# Mutations in a nanobody designed against a bacterial monooxygenase

The starting design is a 119-residue nanobody (VHH) that sits against a helical surface of its target, an antibiotic biosynthesis monooxygenase from Acetobacteraceae.

Target sequence: MTSPLTIVAEFRIPAEHRNHFLELCAYDSAHSVADESGCQRFEAVCPLDDPQTVILVEVYDDEAAFETHLATPHFKVFEVAVKELGADLVSLRKTARIAPAA

Starting design: ELQLVESGGGLVQAGGSLTVSCAASGFVSGFTIDGWSRQAPGKERELVAAILGSGSTYYADTVKGRFTISRDNAKNTLYLQMNSLKPEDTAMYYCAKIKFSSSPDSDYWGQGTQVTVSG

This is the structural model for those sequences.
């Protein structure tokens, strides 16, 4: 009935905090996949030519599943730690999968 | 191996105050955050408060202005001061030390301490 929701979030990170931010993304990814039945995938990727950028690609069953993610303890911890590390959310896009078919 | 032991829970009247504490033994290296979560019967676990190494804090909207998290690094002890308690604050309160890593098993939790607010 509902199409999967893909979130594409881009962060710019101070160089001195990059490694801690990668750990934070790994934490958010692991808990999202393990603890949320509505989280299908959560990947953190880095552009090969831009070490201060991290892109999160997150796939949820629907918008309600994404809202559930935003209410989780692990997301609240992520949010607090992002601020501490000085990471800047450059963009967040909600997208629909065009290919491969859902 | 890190062990977390909560204490200070009990029965308190609505409007009253209570401090819960969490003594940690052992060591966890790396990027971590300390926090308090709570769980009432039949409800999901809720992050109530958190404190980072910098001293930056987080509070759930339901407790802002009433609860204060603090940490005594010399005693390796985390505190949650709870004022103006309400019946809806009744829950098992858990302390945690969260190590940011790719494994969800890297979170350390105590056994919990019960807080019951009557009236």
């Amino acid at each position: 009935m509902t199409s999967p929701l893909t979130i594409v979030a881009e962060f710019r990170i101070p160089a001195e905090h990059r490694n801690h931010f990668l750990e934070l993304c790994a934490y958010d990814s692991a808990h999202s996949v393990a603890d949320e039945s509505g989280c299908q995938r959560f990947e953190a990727v880095c552009p090969l030519d831009d070490p201060q950028t991290v892109i999160l690609v997150e796939v949820y069953d629907d918008e309600a599943a994404f809202e559930t993610h935003l209410a989780t303890p692990h997301f609240k911890v992520f949010e607090v730690a992002v601020k501490e590390l000085g990471a800047d959310l450059v963009s967040l896009r909600k997208t629909a999968r065009i290919a491969p078919a859902a | 191996e890190l062990q977390l032991v909560e204490s200070g829970g009990g029965l308190v009247q609505a409007g009253g105050s209570l401090t819960v504490s969490c003594a940690a033994s052992g060591f966890v290296s790396g990027f971590t955050i300390d926090g308090w979560s709570r769980q009432a019967p039949g409800k999901e676990r809720e992050l109530v408060a958190a404190i980072l190494g910098s001293g930056s804090t987080y509070y759930a909207d339901t407790v802002k202005g009433r609860f204060t998290i603090s940490r005594d690094n010399a005693k390796n002890t985390l505190y949650l001061q709870m004022n103006s308690l309400k019946p809806e604050d009744t829950a098992m309160y858990y302390c945690a030390k969260i190590k940011f890593s790719s494994s969800p098993d890297s979170d350390y939790w105590g056994q919990g301490t019960q807080v019951t607010v009557s009236g």

Numbering is sequential along each chain and follows no antibody scheme. All structures and binding effects are model predictions, which experiments might not bear out.

In CDR1, F31 rests on target H20, A81 and L85, and I33 on target V77. In CDR2, L52 and Y58 meet target V80, while S54 hydrogen-bonds to target E84. In CDR3, F100 lies among target E23, L24, Y27, V77 and A81, S101 bonds backbone to backbone with target Y27, and D107 hydrogen-bonds to target H31. Each variant is made from, and compared with, the best design so far, called the working design.

1. The binder bearing S56L in CDR2 is predicted to stick to the target about as well as the starting design. Serine only grazes target E84, whereas leucine leans on target K83. This added nonpolar contact seems to bring little, and the mutation is not kept.

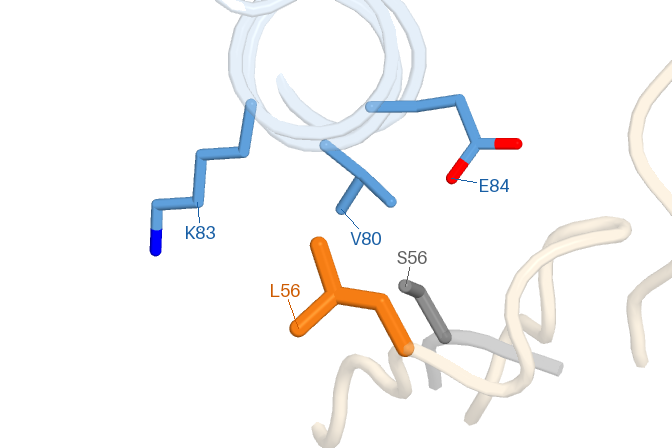
S56L beside target V80, K83 and E84, with the old side chain in gray, the new one in orange and target residues in blue. Each close-up shows one of several predicted models, with close polar atoms joined by dashes; the discussion ignores those that don't recur across predictions.

2. Once S56R and P104L are in the sequence, predicted affinity is much higher. Arginine lies along target K83 and E84 and forms a salt bridge with the latter. In CDR3, proline meets only target H31, while leucine also reaches A30 and A34, whose small nonpolar side chains suit a hydrophobic partner. Either mutation could contribute, and both enter the working design.

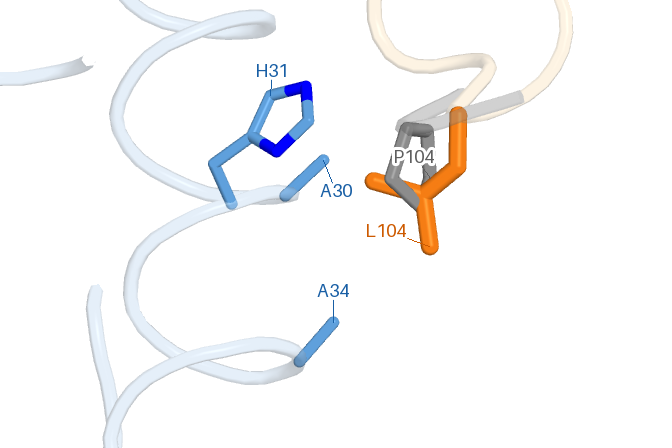
P104L beside target A30, H31 and A34.

3. One would expect the S102A variant to bind more tightly than the working design. Serine and alanine at this CDR3 position both merely brush target A26, Y27 and A30, so the contacts do not explain the gain. The mutation is carried forward.

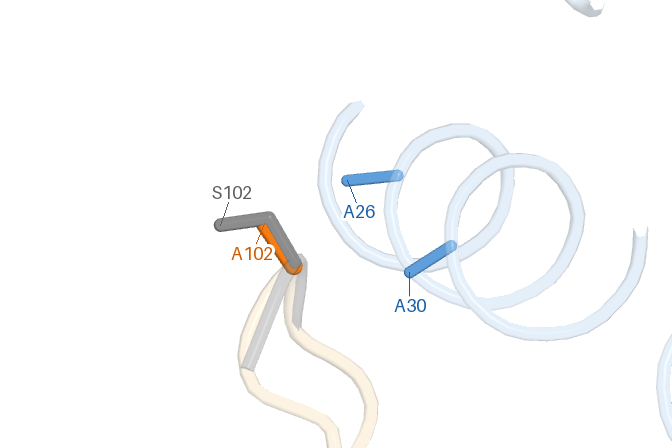
S102A beside target A26 and A30.

4. The binder bearing L52I is predicted to hold the target better than the working design. Leucine at this stage touches target V80 and E84. Isoleucine adds target A81, and binder S54 gains a backbone hydrogen bond to target E84. Branching closer to the main chain may seat CDR2 more snugly on the helix. L52I joins the working design.

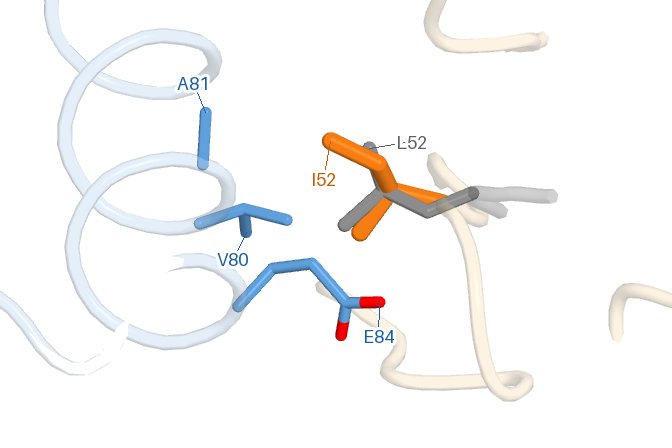
L52I beside target V80, A81 and E84.

5. With R56K and I98S in place, computed affinity is much lower. Lysine touches target V80 and E84 but, despite its charge, does not reproduce the salt bridge, and binder S54 loses its backbone bond to E84. In CDR3, serine scarcely reaches target Y27, against which isoleucine packs. These effects cannot be separated, and neither mutation is kept.

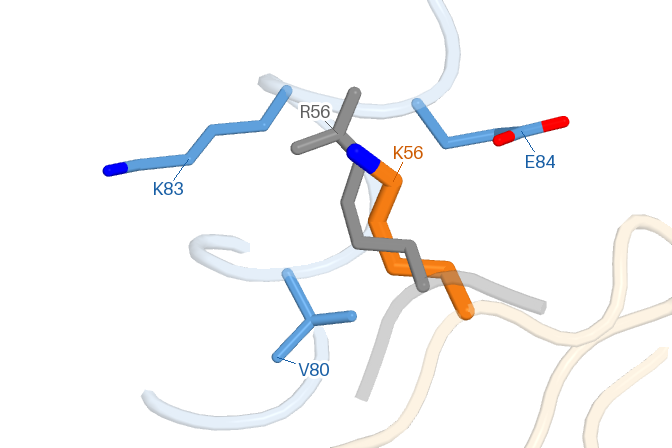
R56K beside target V80, K83 and E84.

6. The L104S variant is expected to bind more weakly than the working design. Serine retains target H31 but gives up A30 and A34. This single change suggests that leucine's hydrophobic cover of the two alanines is useful in itself, and L104 stays.

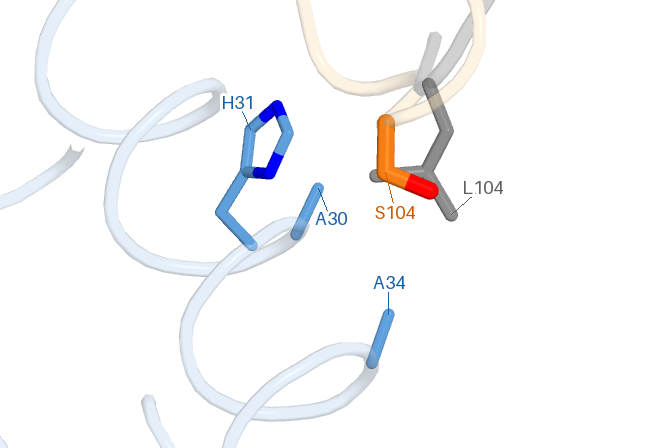
L104S beside target A30, H31 and A34.

7. The binder carrying F31Y and G53Y is predicted to stick far less well. Y31 keeps target H20 and L85 and adds E84, while Y53 finds no stable partner where glycine skims target E84. Binder I33 also loses target V77 and V80, and binder I52 loses target A81. The extra bulk at either site may disturb neighbouring packing, and the pair is discarded.

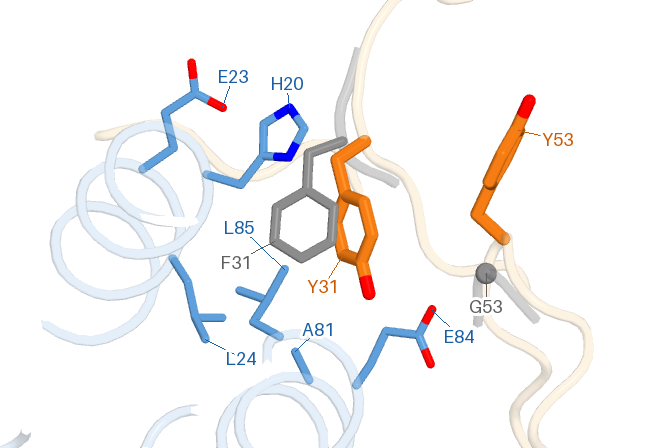
F31Y and G53Y with target H20, E23, L24, A81, E84 and L85.

8. Once I33L and R56V are introduced, modelled affinity is lower. Isoleucine spans target V77 and V80, but leucine touches only V77, which binder I98 now also meets. Valine still lies against target K83 and E84 but has no charge for a salt bridge. Either loss could account for the decline, and the working design is unchanged.

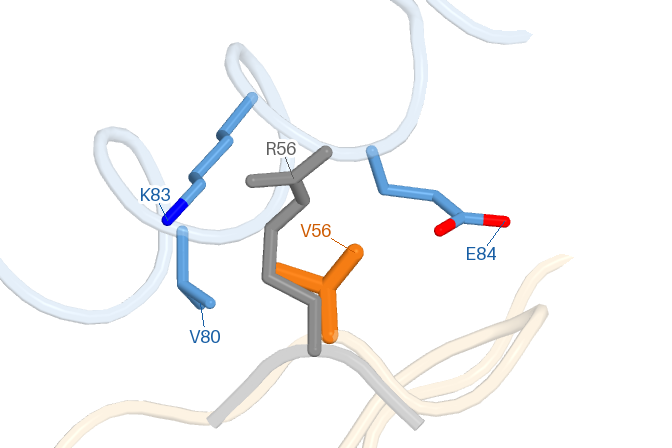
R56V beside target V80, K83 and E84.

9. One would expect the S54R variant to bind much more weakly. Serine's hydrogen bonds to target E84, including the backbone one, disappear, and arginine makes no lasting contact with the target. A small hydrogen-bonding residue apparently suits this position better than a long cation, even near a glutamate. S54 is retained.

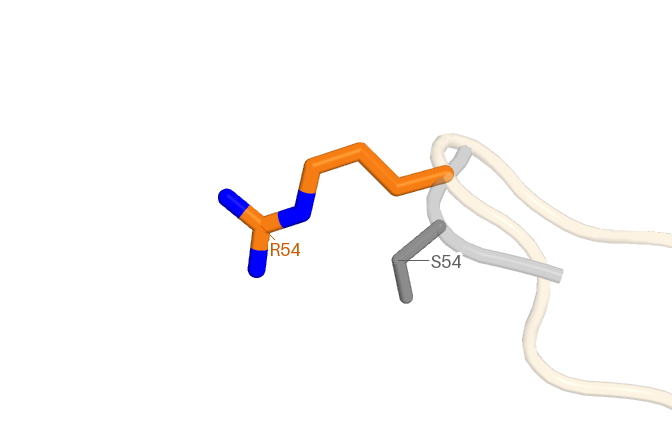
S54R, with the old binder laid onto the new pose and no target residue close enough to be drawn.

10. The binder bearing A102L is predicted to hold the target far less well. Alanine sits lightly by target A26, Y27 and A30, whereas leucine engages target L22 and E23. Binder S101 loses its backbone bond to target Y27, and binder L104 leaves target A30 and H31. The larger side chain probably displaces CDR3, and it is not adopted.

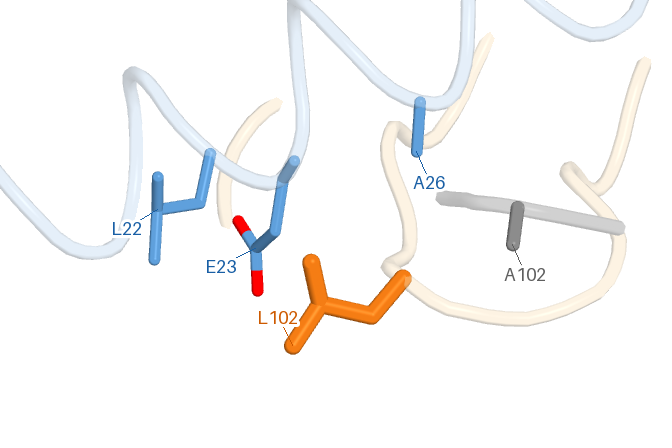
A102L beside target L22, E23 and A26, with the old binder laid onto the new pose.

11. With R56Y and F100Y in the sequence, predicted affinity is much lower. The mutations remove the charge that pairs with target E84 and add a hydroxyl to a ring lodged among largely nonpolar target residues, including L24, V77 and A81. Either could be costly, but the variant cannot be placed reliably on the target, so its contacts are unknown. Both are dropped.

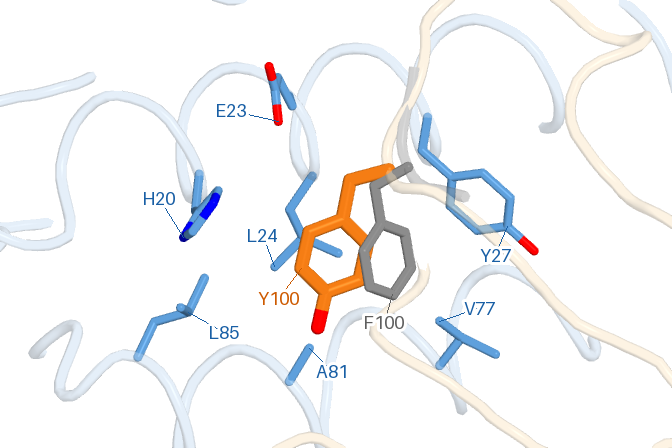
F100Y with target H20, E23, L24, Y27, V77, A81 and L85.

12. The variant combining Y58Q and I98M is expected to bind more weakly. Tyrosine lies on target K76 and V80; glutamine keeps V80 and hydrogen-bonds to target E79. Methionine meets target V77 in place of Y27. Binder I33 and I52 both lose target V80, so the new polar bond seems not to repay the lost packing. Neither mutation is carried forward.

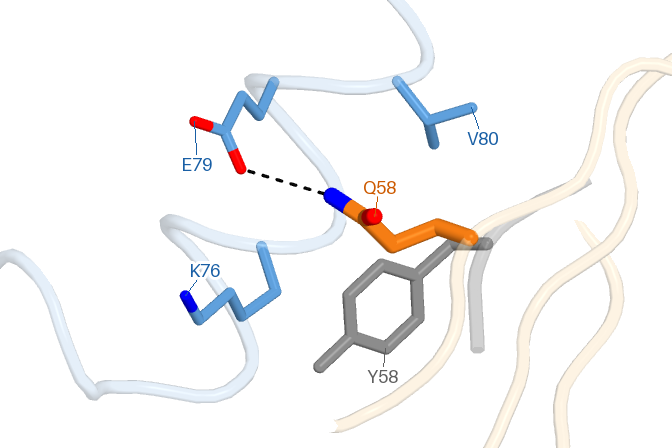
Y58Q beside target K76, E79 and V80.

13. The binder bearing F31I is predicted to stick far worse than the working design. Isoleucine keeps target H20 but not L85. Although binder I98 gains target V77, binder F100 loses target Y27 and V77, and binder I33 loses target V80. The phenyl ring may therefore support the surrounding hydrophobic cluster as well as making its own contacts. F31 stays.

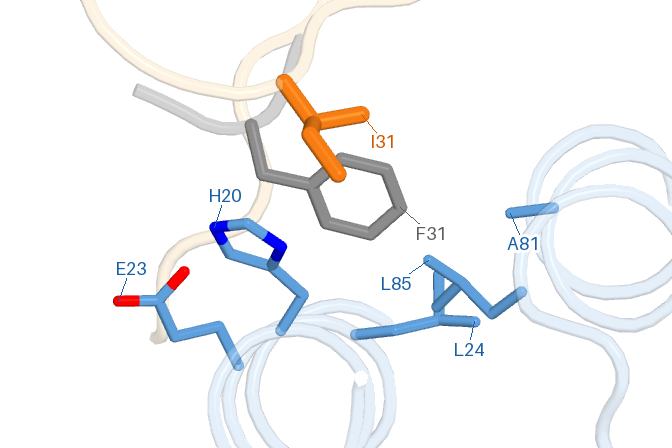
F31I with target H20, E23, L24, A81 and L85.

14. Once S54K is present, computed affinity is much lower. Lysine only grazes target E84 and replaces none of serine's hydrogen bonds. In CDR1, F31 gains target A81 while I33 loses target V80. As with arginine, positive charge seems no substitute for serine's short-range fit, and the mutation is rejected.

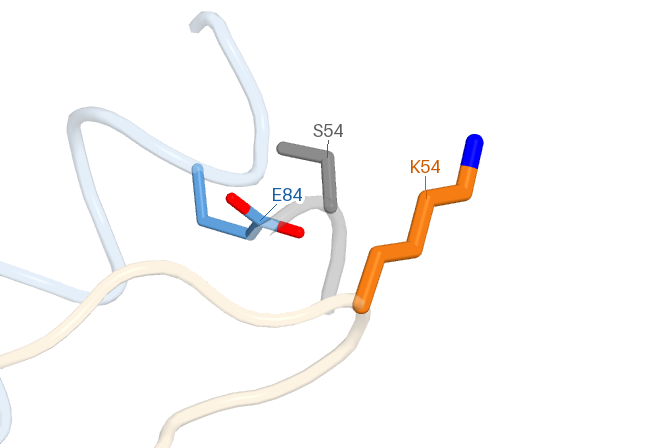
S54K beside target E84.

15. One would expect the variant with R56P and D107R to bind much more weakly. Proline touches target E84 without a salt bridge, and R107 rests on target H31 without aspartate's hydrogen bond. Packing also shifts: binder I33 moves from target V80 to Y27, while binder I52 and Y58 gain target V77 and lose E84 and V80, respectively. Either mutation might drive this rearrangement, and neither is kept.

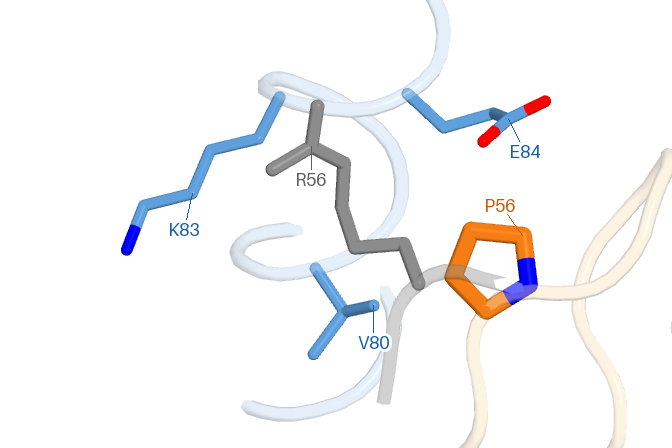
R56P beside target V80, K83 and E84.

16. The binder carrying the reversion R56S is predicted to hold the target far less well. Serine hydrogen-bonds to target E84, but the salt bridge and the packing on target K83 are gone. Binder I52 loses target A81, binder S54 its backbone bond to target E84, and framework L47 its contact with target P73. This variant isolates the value of R56, which probably steadies CDR2 through both reach and charge. Arginine remains.

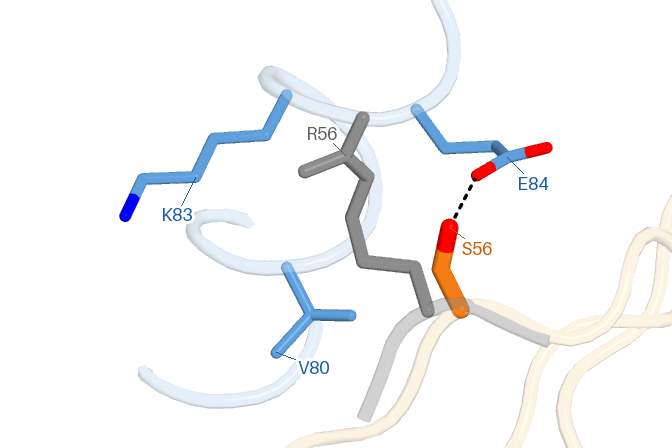
R56S beside target V80, K83 and E84.

17. With I33A in the sequence, modelled affinity is lower. Alanine hardly reaches target V77, whereas isoleucine covers both V77 and V80. Target A81 also loses binder F100 and gains binder F31. A methyl group seems too small to fill this hydrophobic space, and I33 is retained.

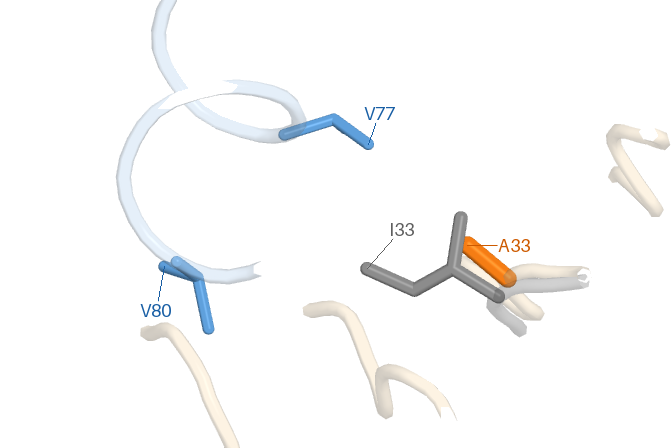
I33A beside target V77 and V80.

The best design overall carries L52I, S56R, S102A and P104L. It is predicted to bind far better than the starting design, and its interface is modelled with confidence.

Final design: ELQLVESGGGLVQAGGSLTVSCAASGFVSGFTIDGWSRQAPGKERELVAAIIGSGRTYYADTVKGRFTISRDNAKNTLYLQMNSLKPEDTAMYYCAKIKFSASLDSDYWGQGTQVTVSG

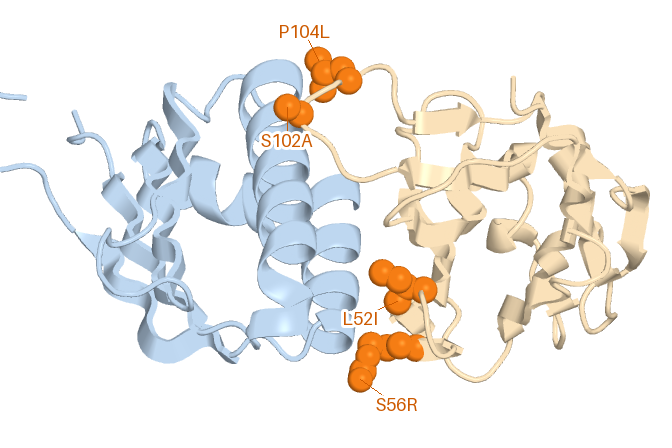
The whole final complex, with the target in pale blue, the binder in pale orange and side chains that differ from the start as orange spheres.

Against this target, the predictions favor a hydrophobic centre flanked by well-placed polar contacts. Binder F31, I33, I52 and F100 cover the surface around target L24, Y27, V77, V80, A81 and L85. Single mutations support phenylalanine at 31, isoleucine at 33 and 52, and leucine at 104 over target A30 and A34. Target E84 is best served by a small hydrogen-bonding serine at binder position 54 and a salt-bridging arginine at 56, while position 102 favors alanine. The case for keeping binder G53, Y58, I98, F100 and D107 is less direct, since each is changed only alongside another residue. The predictions disfavor long cations at 54, bulk at 102, loss of the ring at 31 and small side chains at 33, 56 or 104. More broadly, they argue against gaining a new contact at the expense of the neighbouring packing and hydrogen bonds.